# Minibinder design review: Sphingobacteriaceae D-lactate dehydrogenase

The target was D-lactate dehydrogenase from Sphingobacteriaceae, possibly a single domain of it.

Target sequence: MRAVAYSIRSFEKEPLAKANHKKHEITLISNELGIETAEYATGKEVVIISDKDKVTLDVIEKLAALGIKFITSRSLTLEHIDEKAAALHDIKLASISVSNADSATMDAKSFYSKIANDTIHNLDYWQNTKCNGDSCTISQDCESHIIAGEFQSRIDQNPA

Starting minibinder: SELEYIPFDSKNPEHIKVVSKLVQKLSEEEGASIYEIDAKGNYVIINGKEYALTKNLELVLRR

The predicted pose of the binder on its target:
């Protein structure tokens, strides 16, 4: 898949490249997602963000106009994303199973590797669903909310 | 040749369009999986290579 990742810090780059293992084409930028910087999503299918990136209706409309189909956040929750706007534009959403609280129980390298692996897993899932039609086995991911991307058109997926 | 350079602005949509087009071209020609885009001074750095933006909105490899 072709993706752009916003709000990338220098220490996140290597873990993400290693987890990606040359599978997806990922553009990494340090800018936060906003109306102007949404332009980096031109020619992409997936937007990867952090909990710092506020994805309002106007941002979603621009991403939809650019052809974005998927948004995954490097966060446990999706409260920073207008989920109703995403559903209106058929944009699938996903979170990861790792929260900021986990950083207190893991060393930094392990923490960012886990975030990167979960992020790439979301891309792998969407790539496989796109290739295999509507057949989906998402119950295998009991500890993470990976199914948010398939079912995110419903608001009741937010664990907060 | 004689080129006039302008400062790259990482939040200017017109500058972003030029960078995005170059990344797309590089992807089609080289097929790298990771594209790191950074701004440094007046320049844009793409996978460690420094590019200058011209007044005609073209990116020119400097090194």
């Amino acid at each position: 898949m072709r993706a752009v990742a916003y709000s990338i810090r220098s220490f996140e780059k290597e873990p993400l490249a290693k987890a990606n293992h040359k599978k997806h084409e990922i553009t990494l930028i340090s800018n936060e997602l906003g109306i102007e910087t949404a332009e980096y999503a031109t020619g992409k299918e997936v937007v990867i963000i952090s909990d710092k990136d506020k994805v309002t209706l106007d941002v979603i409309e621009k991403l939809a106009a650019l052809g974005i189909k998927f948004i995954t956040s490097r966060s446990l929750t999706l409260e920073h994303i207008d989920e109703k706007a995403a559903a209106l534009h058929d944009i699938k959403l996903a979170s990861i199973s790792v929260s900021n609280a986990d950083s207190a129980t893991m060393d930094a390298k392990s923490f960012y590797s886990k975030i990167a692996n979960d992020t790439i897993h979301n891309l792998d899932y969407w790539q496989n669903t796109k290739c295999n039609g509507d057949s989906c086995t998402i119950s295998q991911d009991c500890e993470s909310h990976i199914i948010a991307g398939e079912f995110q058109s419903r608001i009741d997926q937010n664990p907060a | 040749s004689e080129l006039e350079y302008i400062p790259f602005d990482s939040k200017n949509p017109e500058h972003i369009k030029v960078v995005s087009k170059l990344v797309q071209k590089l992807s089609e020609e080289e097929g790298a999986s990771i594209y790191e885009i950074d701004a440094k001074g007046n320049y844009v750095i793409i996978n460690g290579k420094e590019y200058a933006l011209t007044k005609n909105l073209e990116l020119v490899l400097r090194r």

All structures and effects on binding were predicted by computer, and none was measured.

## 1. D38E + L61Y

D38E + L61Y gave a predicted gain in affinity over the starting binder. In the binder's first strand, Asp38 had formed a salt bridge with target Lys13, which the longer Glu38 did not maintain. Position 61, in the fourth strand, had no lasting target contact as either leucine or tyrosine. Binder Pro13 gained contact with target Glu39, while binder Tyr35 and Ile37 lost their packing against target Thr27 and Tyr40, respectively. These changes did not explain the gain. Both mutations were carried forward, making this design the reference.

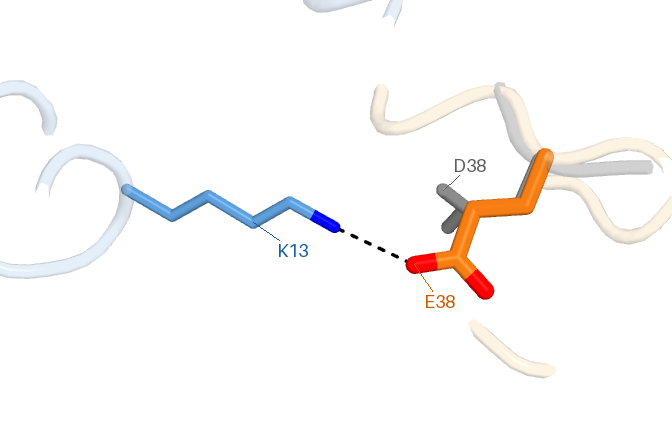
D38E near target Lys13, with the old side chain gray, the new one orange and the target blue. Only one of the repeated predictions is pictured each time, with dashes for its possible hydrogen bonds; the text goes by what most predictions agree on, which may be fewer bonds.

## 2. I16V + Y35I

On this prediction, I16V + Y35I would make binding much weaker. Ile16, in the binder's first helix, had rested against target Glu39 and Tyr40. Binder Tyr35 had lain against target Glu25, with its backbone hydrogen-bonded to target Ile26 and Leu28, pairing the two proteins' strands. The variant could not be placed reliably on the target, so the effects of a shorter side chain at 16 and a lost ring at 35 could not be traced.

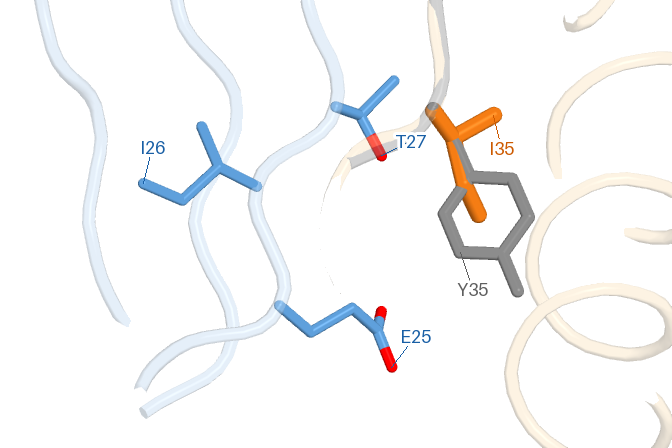
Y35I with target Glu25, Ile26 and Thr27.

## 3. F8K + S20K

The F8K + S20K variant seemed, in the model, to bind far less strongly than the reference. Binder Phe8, in a loop, had only grazed target Tyr40, and Ser20, in the first helix, had grazed Glu39 and Tyr40. No trustworthy binding arrangement emerged for the variant. Long, charged lysines may have disturbed the binder's own packing, but the old contacts were too slight to explain the loss.

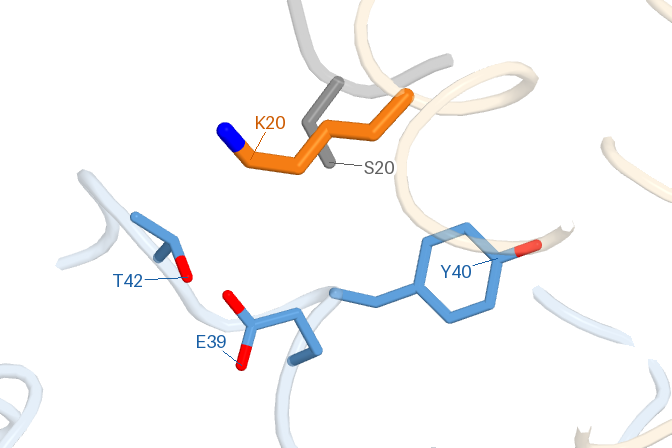
S20K with target Glu39, Tyr40 and Thr42.

## 4. Q24D + S27R

Q24D + S27R raised the predicted affinity. Both positions lay in the binder's first helix. Ser27 had hydrogen-bonded to target Glu25, whereas Arg27 lay along that glutamate, formed a salt bridge with it and hydrogen-bonded to target Thr27. Arginine's reach and positive charge plausibly suited this acidic, polar part of the strand. Binder Gln24 had made no lasting contact, and Asp24 just brushed target Lys44.

Binder Glu36 also gained packing against target Leu28 and binder Ile37 regained Tyr40, while binder Tyr35 left Glu25. Arg27 offered the clearer explanation, although neither mutation was tested alone. Both were kept in the new reference.

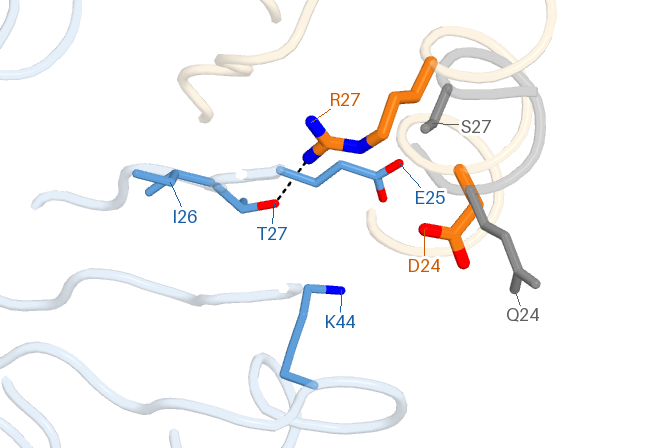
Q24D + S27R with target Glu25, Ile26, Thr27 and Lys44.

## 5. I16V + Y35I

The binder was again altered by I16V + Y35I, now on the updated reference, and its predicted grip loosened greatly. This time the contacts could be read. Binder Val16 still met target Glu39 and Tyr40, and Ile35 kept the backbone hydrogen bonds to target Ile26 and Leu28. The contacts therefore left the loss unexplained, and retaining them was evidently not enough.

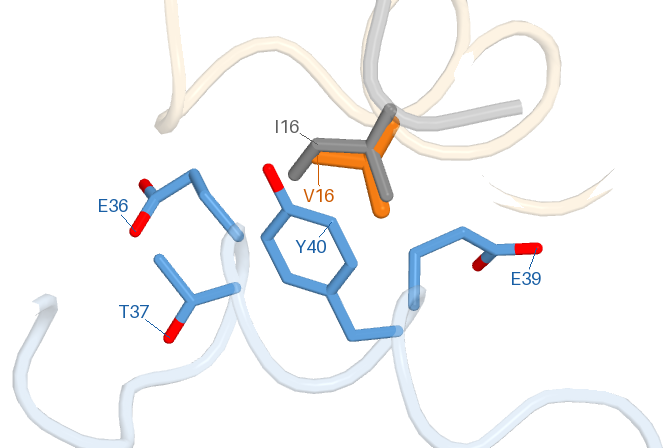
I16V with target Glu36, Thr37, Glu39 and Tyr40.

## 6. S20A + Y35I

For S20A + Y35I, the predicted call was sharply reduced binding. Binder Ala20 gave up serine's faint contact with target Tyr40, and binder Ser33 lost a hydrogen bond to target Asn20. Ile35 again preserved the strand pairing. Y35I had now accompanied large losses with different partners, suggesting that isoleucine replaced the aromatic ring poorly, though S20A could have contributed.

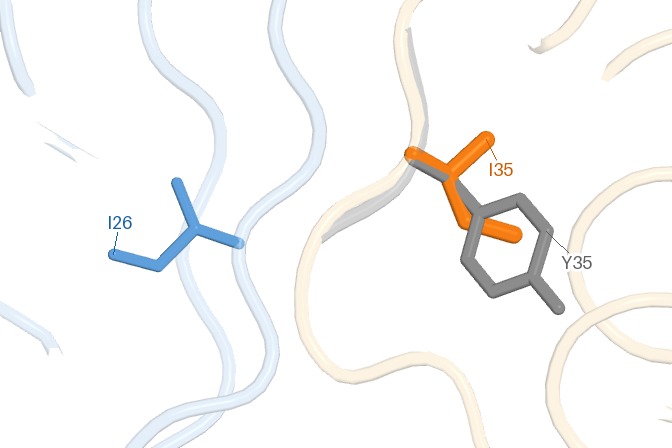
Y35I beside target Ile26.

## 7. S10E + R27M

S10E + R27M produced a large predicted loss of affinity. In the binder loop, Glu10 kept serine's hydrogen bond to target Asn31. Binder Met27 lay against target Glu25 and Thr27, but its uncharged, nonpolar side chain supplied neither arginine's salt bridge nor its hydrogen bond. New salt bridges from binder Asp24 to target Arg2 and Lys44 did not compensate. The lost polar contacts were the likelier cause, although Glu10 also added negative charge near the target's acidic helix.

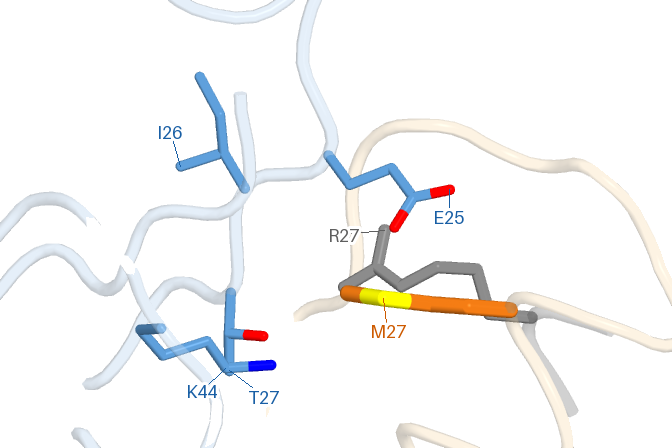
R27M with target Glu25, Ile26, Thr27 and Lys44.

## 8. S33D + I34V

As modelled, S33D + I34V would make binding about the same. In the loop before the binder's first strand, Asp33 kept serine's hydrogen bond to target Asn20, contact with Lys22 and backbone pairing with Ile26. It added a hydrogen bond to the Lys22 backbone, and binder Arg27 gained one to the Ile26 backbone. The smaller binder Val34 still touched target Ala17 and Leu28 but no longer reached Asn20 or Ile26. Extra hydrogen bonding may have offset reduced packing. Neither mutation was adopted.

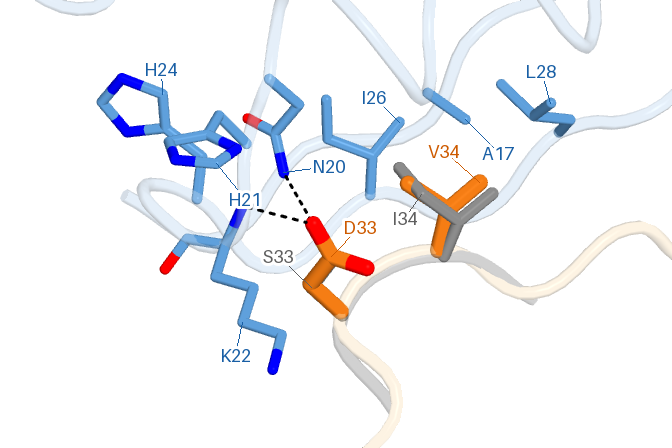
S33D + I34V with target Ala17, Asn20, Lys22, Ile26 and Leu28.

## 9. S10I + S33N

The S10I + S33N variant was predicted to bind less strongly than the reference. Binder Ile10 exchanged the hydrogen bond to target Asn31 for packing against Asn31 and Tyr40, plus a backbone hydrogen bond to Tyr40. Binder Asn33 kept the Ile26 pairing and, like aspartate, bonded to the target's Lys22 backbone, but it lost the bond to Asn20. Binder Ile37 also left target Ile29. The new contacts apparently failed to make up for those lost.

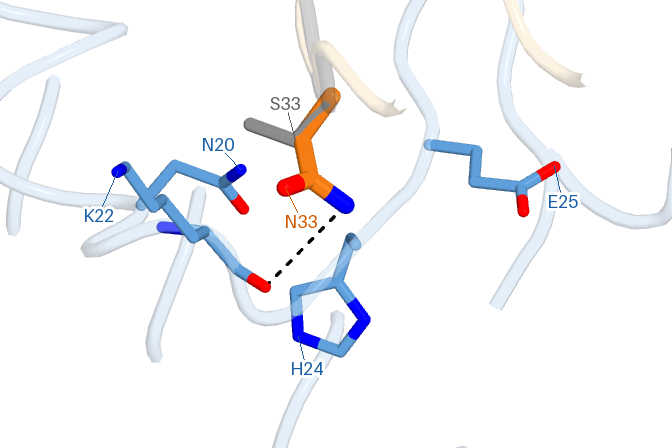
S33N with target Asn20, Lys22, His24 and Glu25.

## 10. P13T + Y35W

P13T + Y35W left predicted affinity roughly level. In the binder's first helix, Thr13 kept proline's contact with target Glu39 but not Glu36. Binder Trp35 preserved the strand pairing, and its tolerance fitted a preference for an aromatic residue there.

Binder Asp24 gained a salt bridge to target Arg2, while binder Arg27 sat close to that same positive charge and lost its hydrogen bond to target Thr27. The bond from binder Ser33 to target Asn20 also disappeared, so neither hydrogen bond seemed indispensable. The reference was retained.

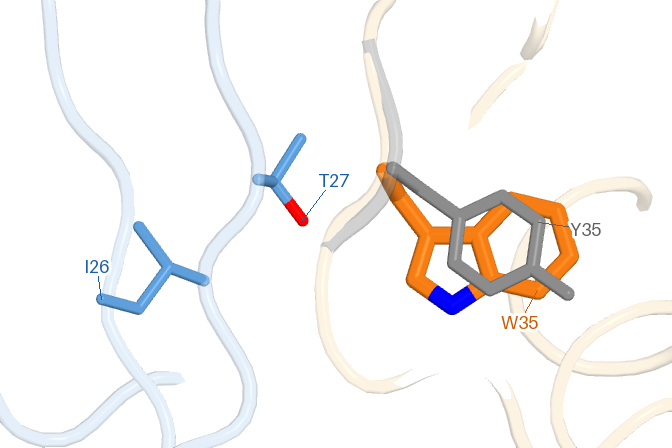
Y35W with target Ile26 and Thr27.

## 11. I16V + I37V

Shortening two binder side chains through I16V + I37V loosened the predicted grip. Val16 retained target Glu39 and Tyr40. In the first strand, Val37 kept its backbone bond to target Leu28 and its packing against Ile29 and Tyr40, but fell short of Thr27. Binder Val19 gained contact with Tyr40 and binder Asp24 bridged to target Lys44, while the Ser33 bond to target Asn20 was lost. Less complete filling around Tyr40 and the neighbouring strand was a plausible cause.

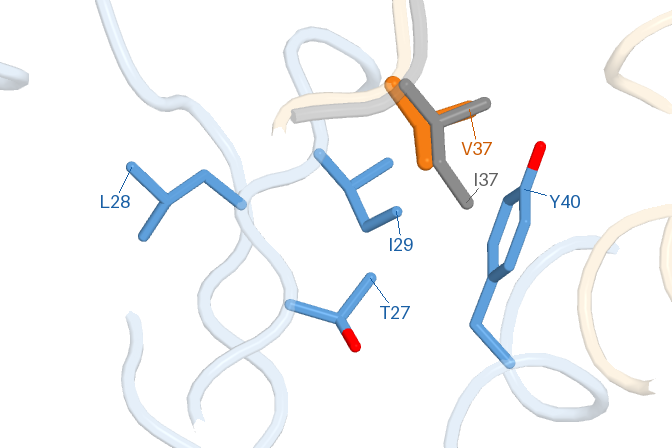
I37V with target Thr27, Leu28, Ile29 and Tyr40.

## 12. R27Q + S33N

The prediction for R27Q + S33N was greatly reduced binding. Neutral binder Gln27 only skimmed target Glu25, Thr27 and their surroundings, losing arginine's salt bridge and hydrogen bond. Binder Asn33 again traded target Asn20 for the Lys22 backbone, and binder Asp24 bridged to target Arg2. The drop exceeded that of design 9, which also carried S33N, suggesting that polarity without positive charge was insufficient at position 27.

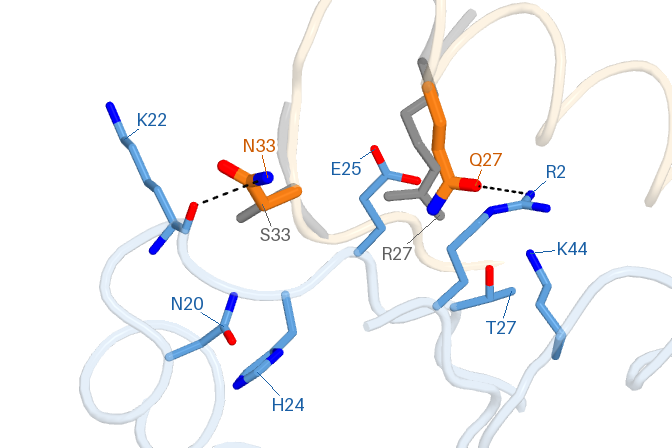
R27Q + S33N with target Arg2, Asn20, Lys22, Glu25 and Thr27.

## 13. S10P + I16V

S10P + I16V brought a large loss in computed affinity. Binder Pro10 touched target Asn31 without serine's hydrogen bond, and its ring may have constrained the loop. Binder Val16 once more retained target Glu39 and Tyr40. Every design containing I16V had fared worse, hinting that isoleucine's extra carbon mattered, although the mutation was never isolated.

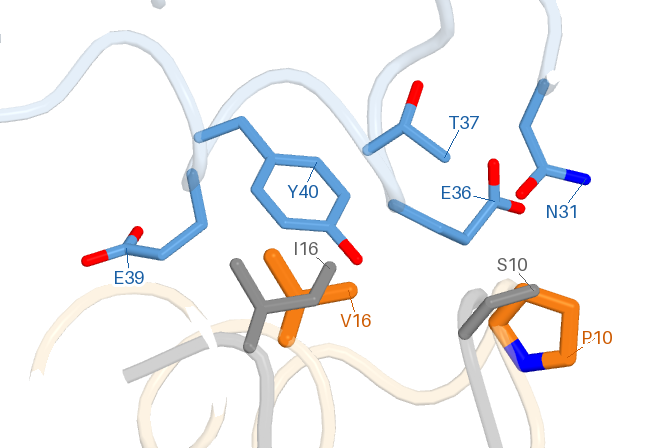
S10P + I16V with target Asn31, Glu36, Thr37, Glu39 and Tyr40.

## 14. R27T + S33Y

On this prediction, R27T + S33Y would weaken binding severely. The model could not settle on a reliable complex, so any explanation was tentative. Binder Thr27 lacked the charge for a salt bridge with target Glu25, and bulky Tyr33 may have crowded the space that serine had occupied beside target Asn20 and Lys22.

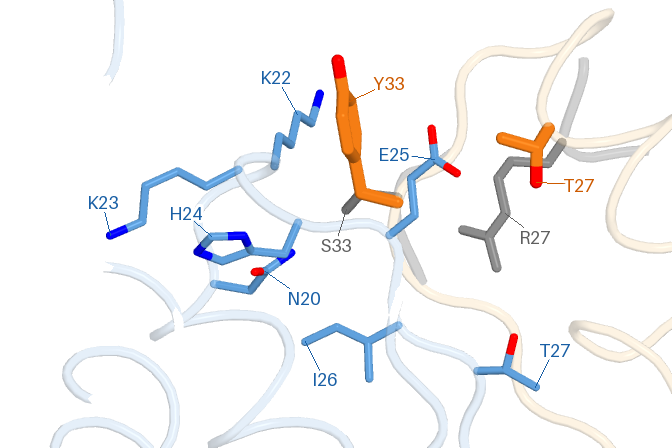
R27T + S33Y with target Asn20, Lys22, Glu25, Ile26 and Thr27.

## 15. S10M + K11F

The S10M + K11F variant was expected to bind about as strongly as the reference. Binder Met10 replaced the hydrogen bond to target Asn31 with packing against Ile29, Asn31 and Tyr40, and its backbone bonded to Tyr40. Next along the loop, Phe11 settled against target Glu36 and Thr37, which lysine had merely brushed. Binder Ile37 lost target Ile29. The added nonpolar contact may have balanced these losses, and the reference stood.

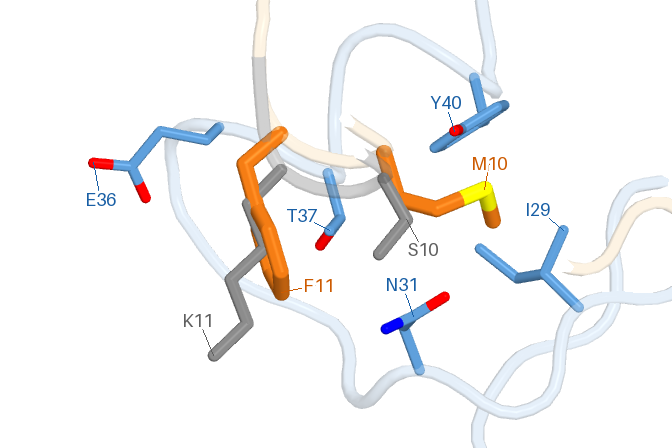
S10M + K11F with target Ile29, Asn31, Glu36, Thr37 and Tyr40.

## 16. F8L + K17E

F8L + K17E lowered predicted affinity steeply. Binder Leu8 lost phenylalanine's marginal contact with target Tyr40. In the first helix, binder Lys17 had lain against target Glu39, but Glu17 made no lasting contact, plausibly because the two acids repelled each other. A new hydrogen bond from binder Asn47 to target Lys13 did not compensate. Phe8 could also have mattered, since both designs replacing it fared poorly.

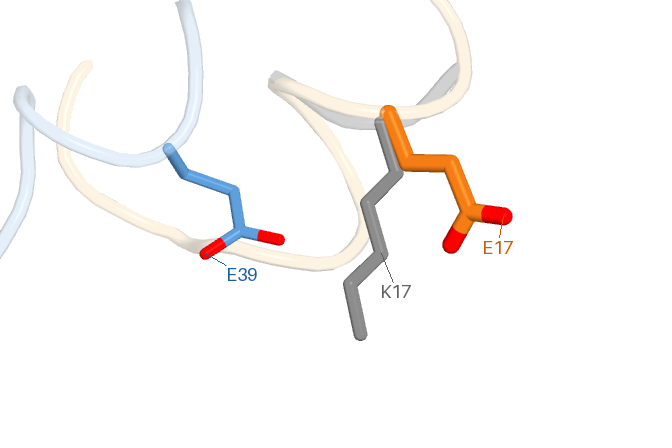
K17E near target Glu39.

## The final design

Design 4 was the best overall, carrying Q24D + S27R + D38E + L61Y. It had a confidently modelled interface and was predicted to bind better than the starting binder.

Final sequence: SELEYIPFDSKNPEHIKVVSKLVDKLREEEGASIYEIEAKGNYVIINGKEYALTKNLELVYRR

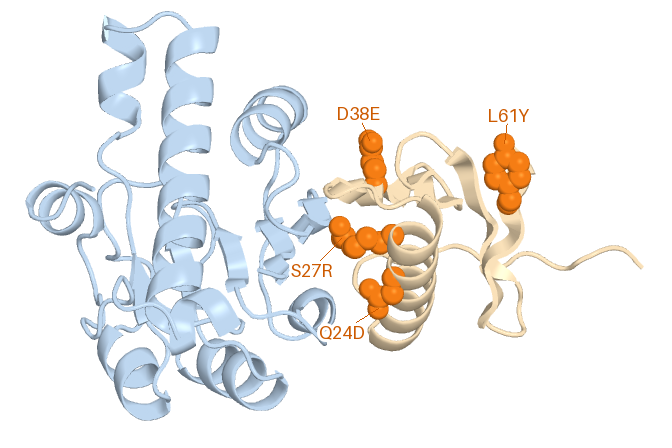
The final complex, with the target pale blue, the binder pale orange and the side chains that differ from the start as orange spheres.

## What the target wants from a binder

The predictions favored backbone pairing of binder positions 33, 35 and 37 with target Ile26 and Leu28. Around that pairing, they favored an aromatic residue at 35, isoleucine at 37 against target Thr27, Ile29 and Tyr40, and a branched hydrophobic residue at 34 against Ala17 and Leu28. Binder Glu36 supplied a salt bridge to target Lys13, though it was never varied. Position 33 suited serine or aspartate near target Asn20 and Lys22.

On the binder's helix, they favored arginine at 27 facing target Glu25, isoleucine at 16 against Glu39 and Tyr40, and lysine at 17 beside Glu39. The loop at 10 and 11 accepted either serine's hydrogen bond to target Asn31 or broader nonpolar packing.

The predictions argued against neutral replacements for Arg27, valine at 16, isoleucine at 35, an acid at 17 and replacing Phe8, and less firmly against asparagine or tyrosine at 33 and changes to Ser20. Because every mutation was tested with a partner, each single-position preference remained an inference.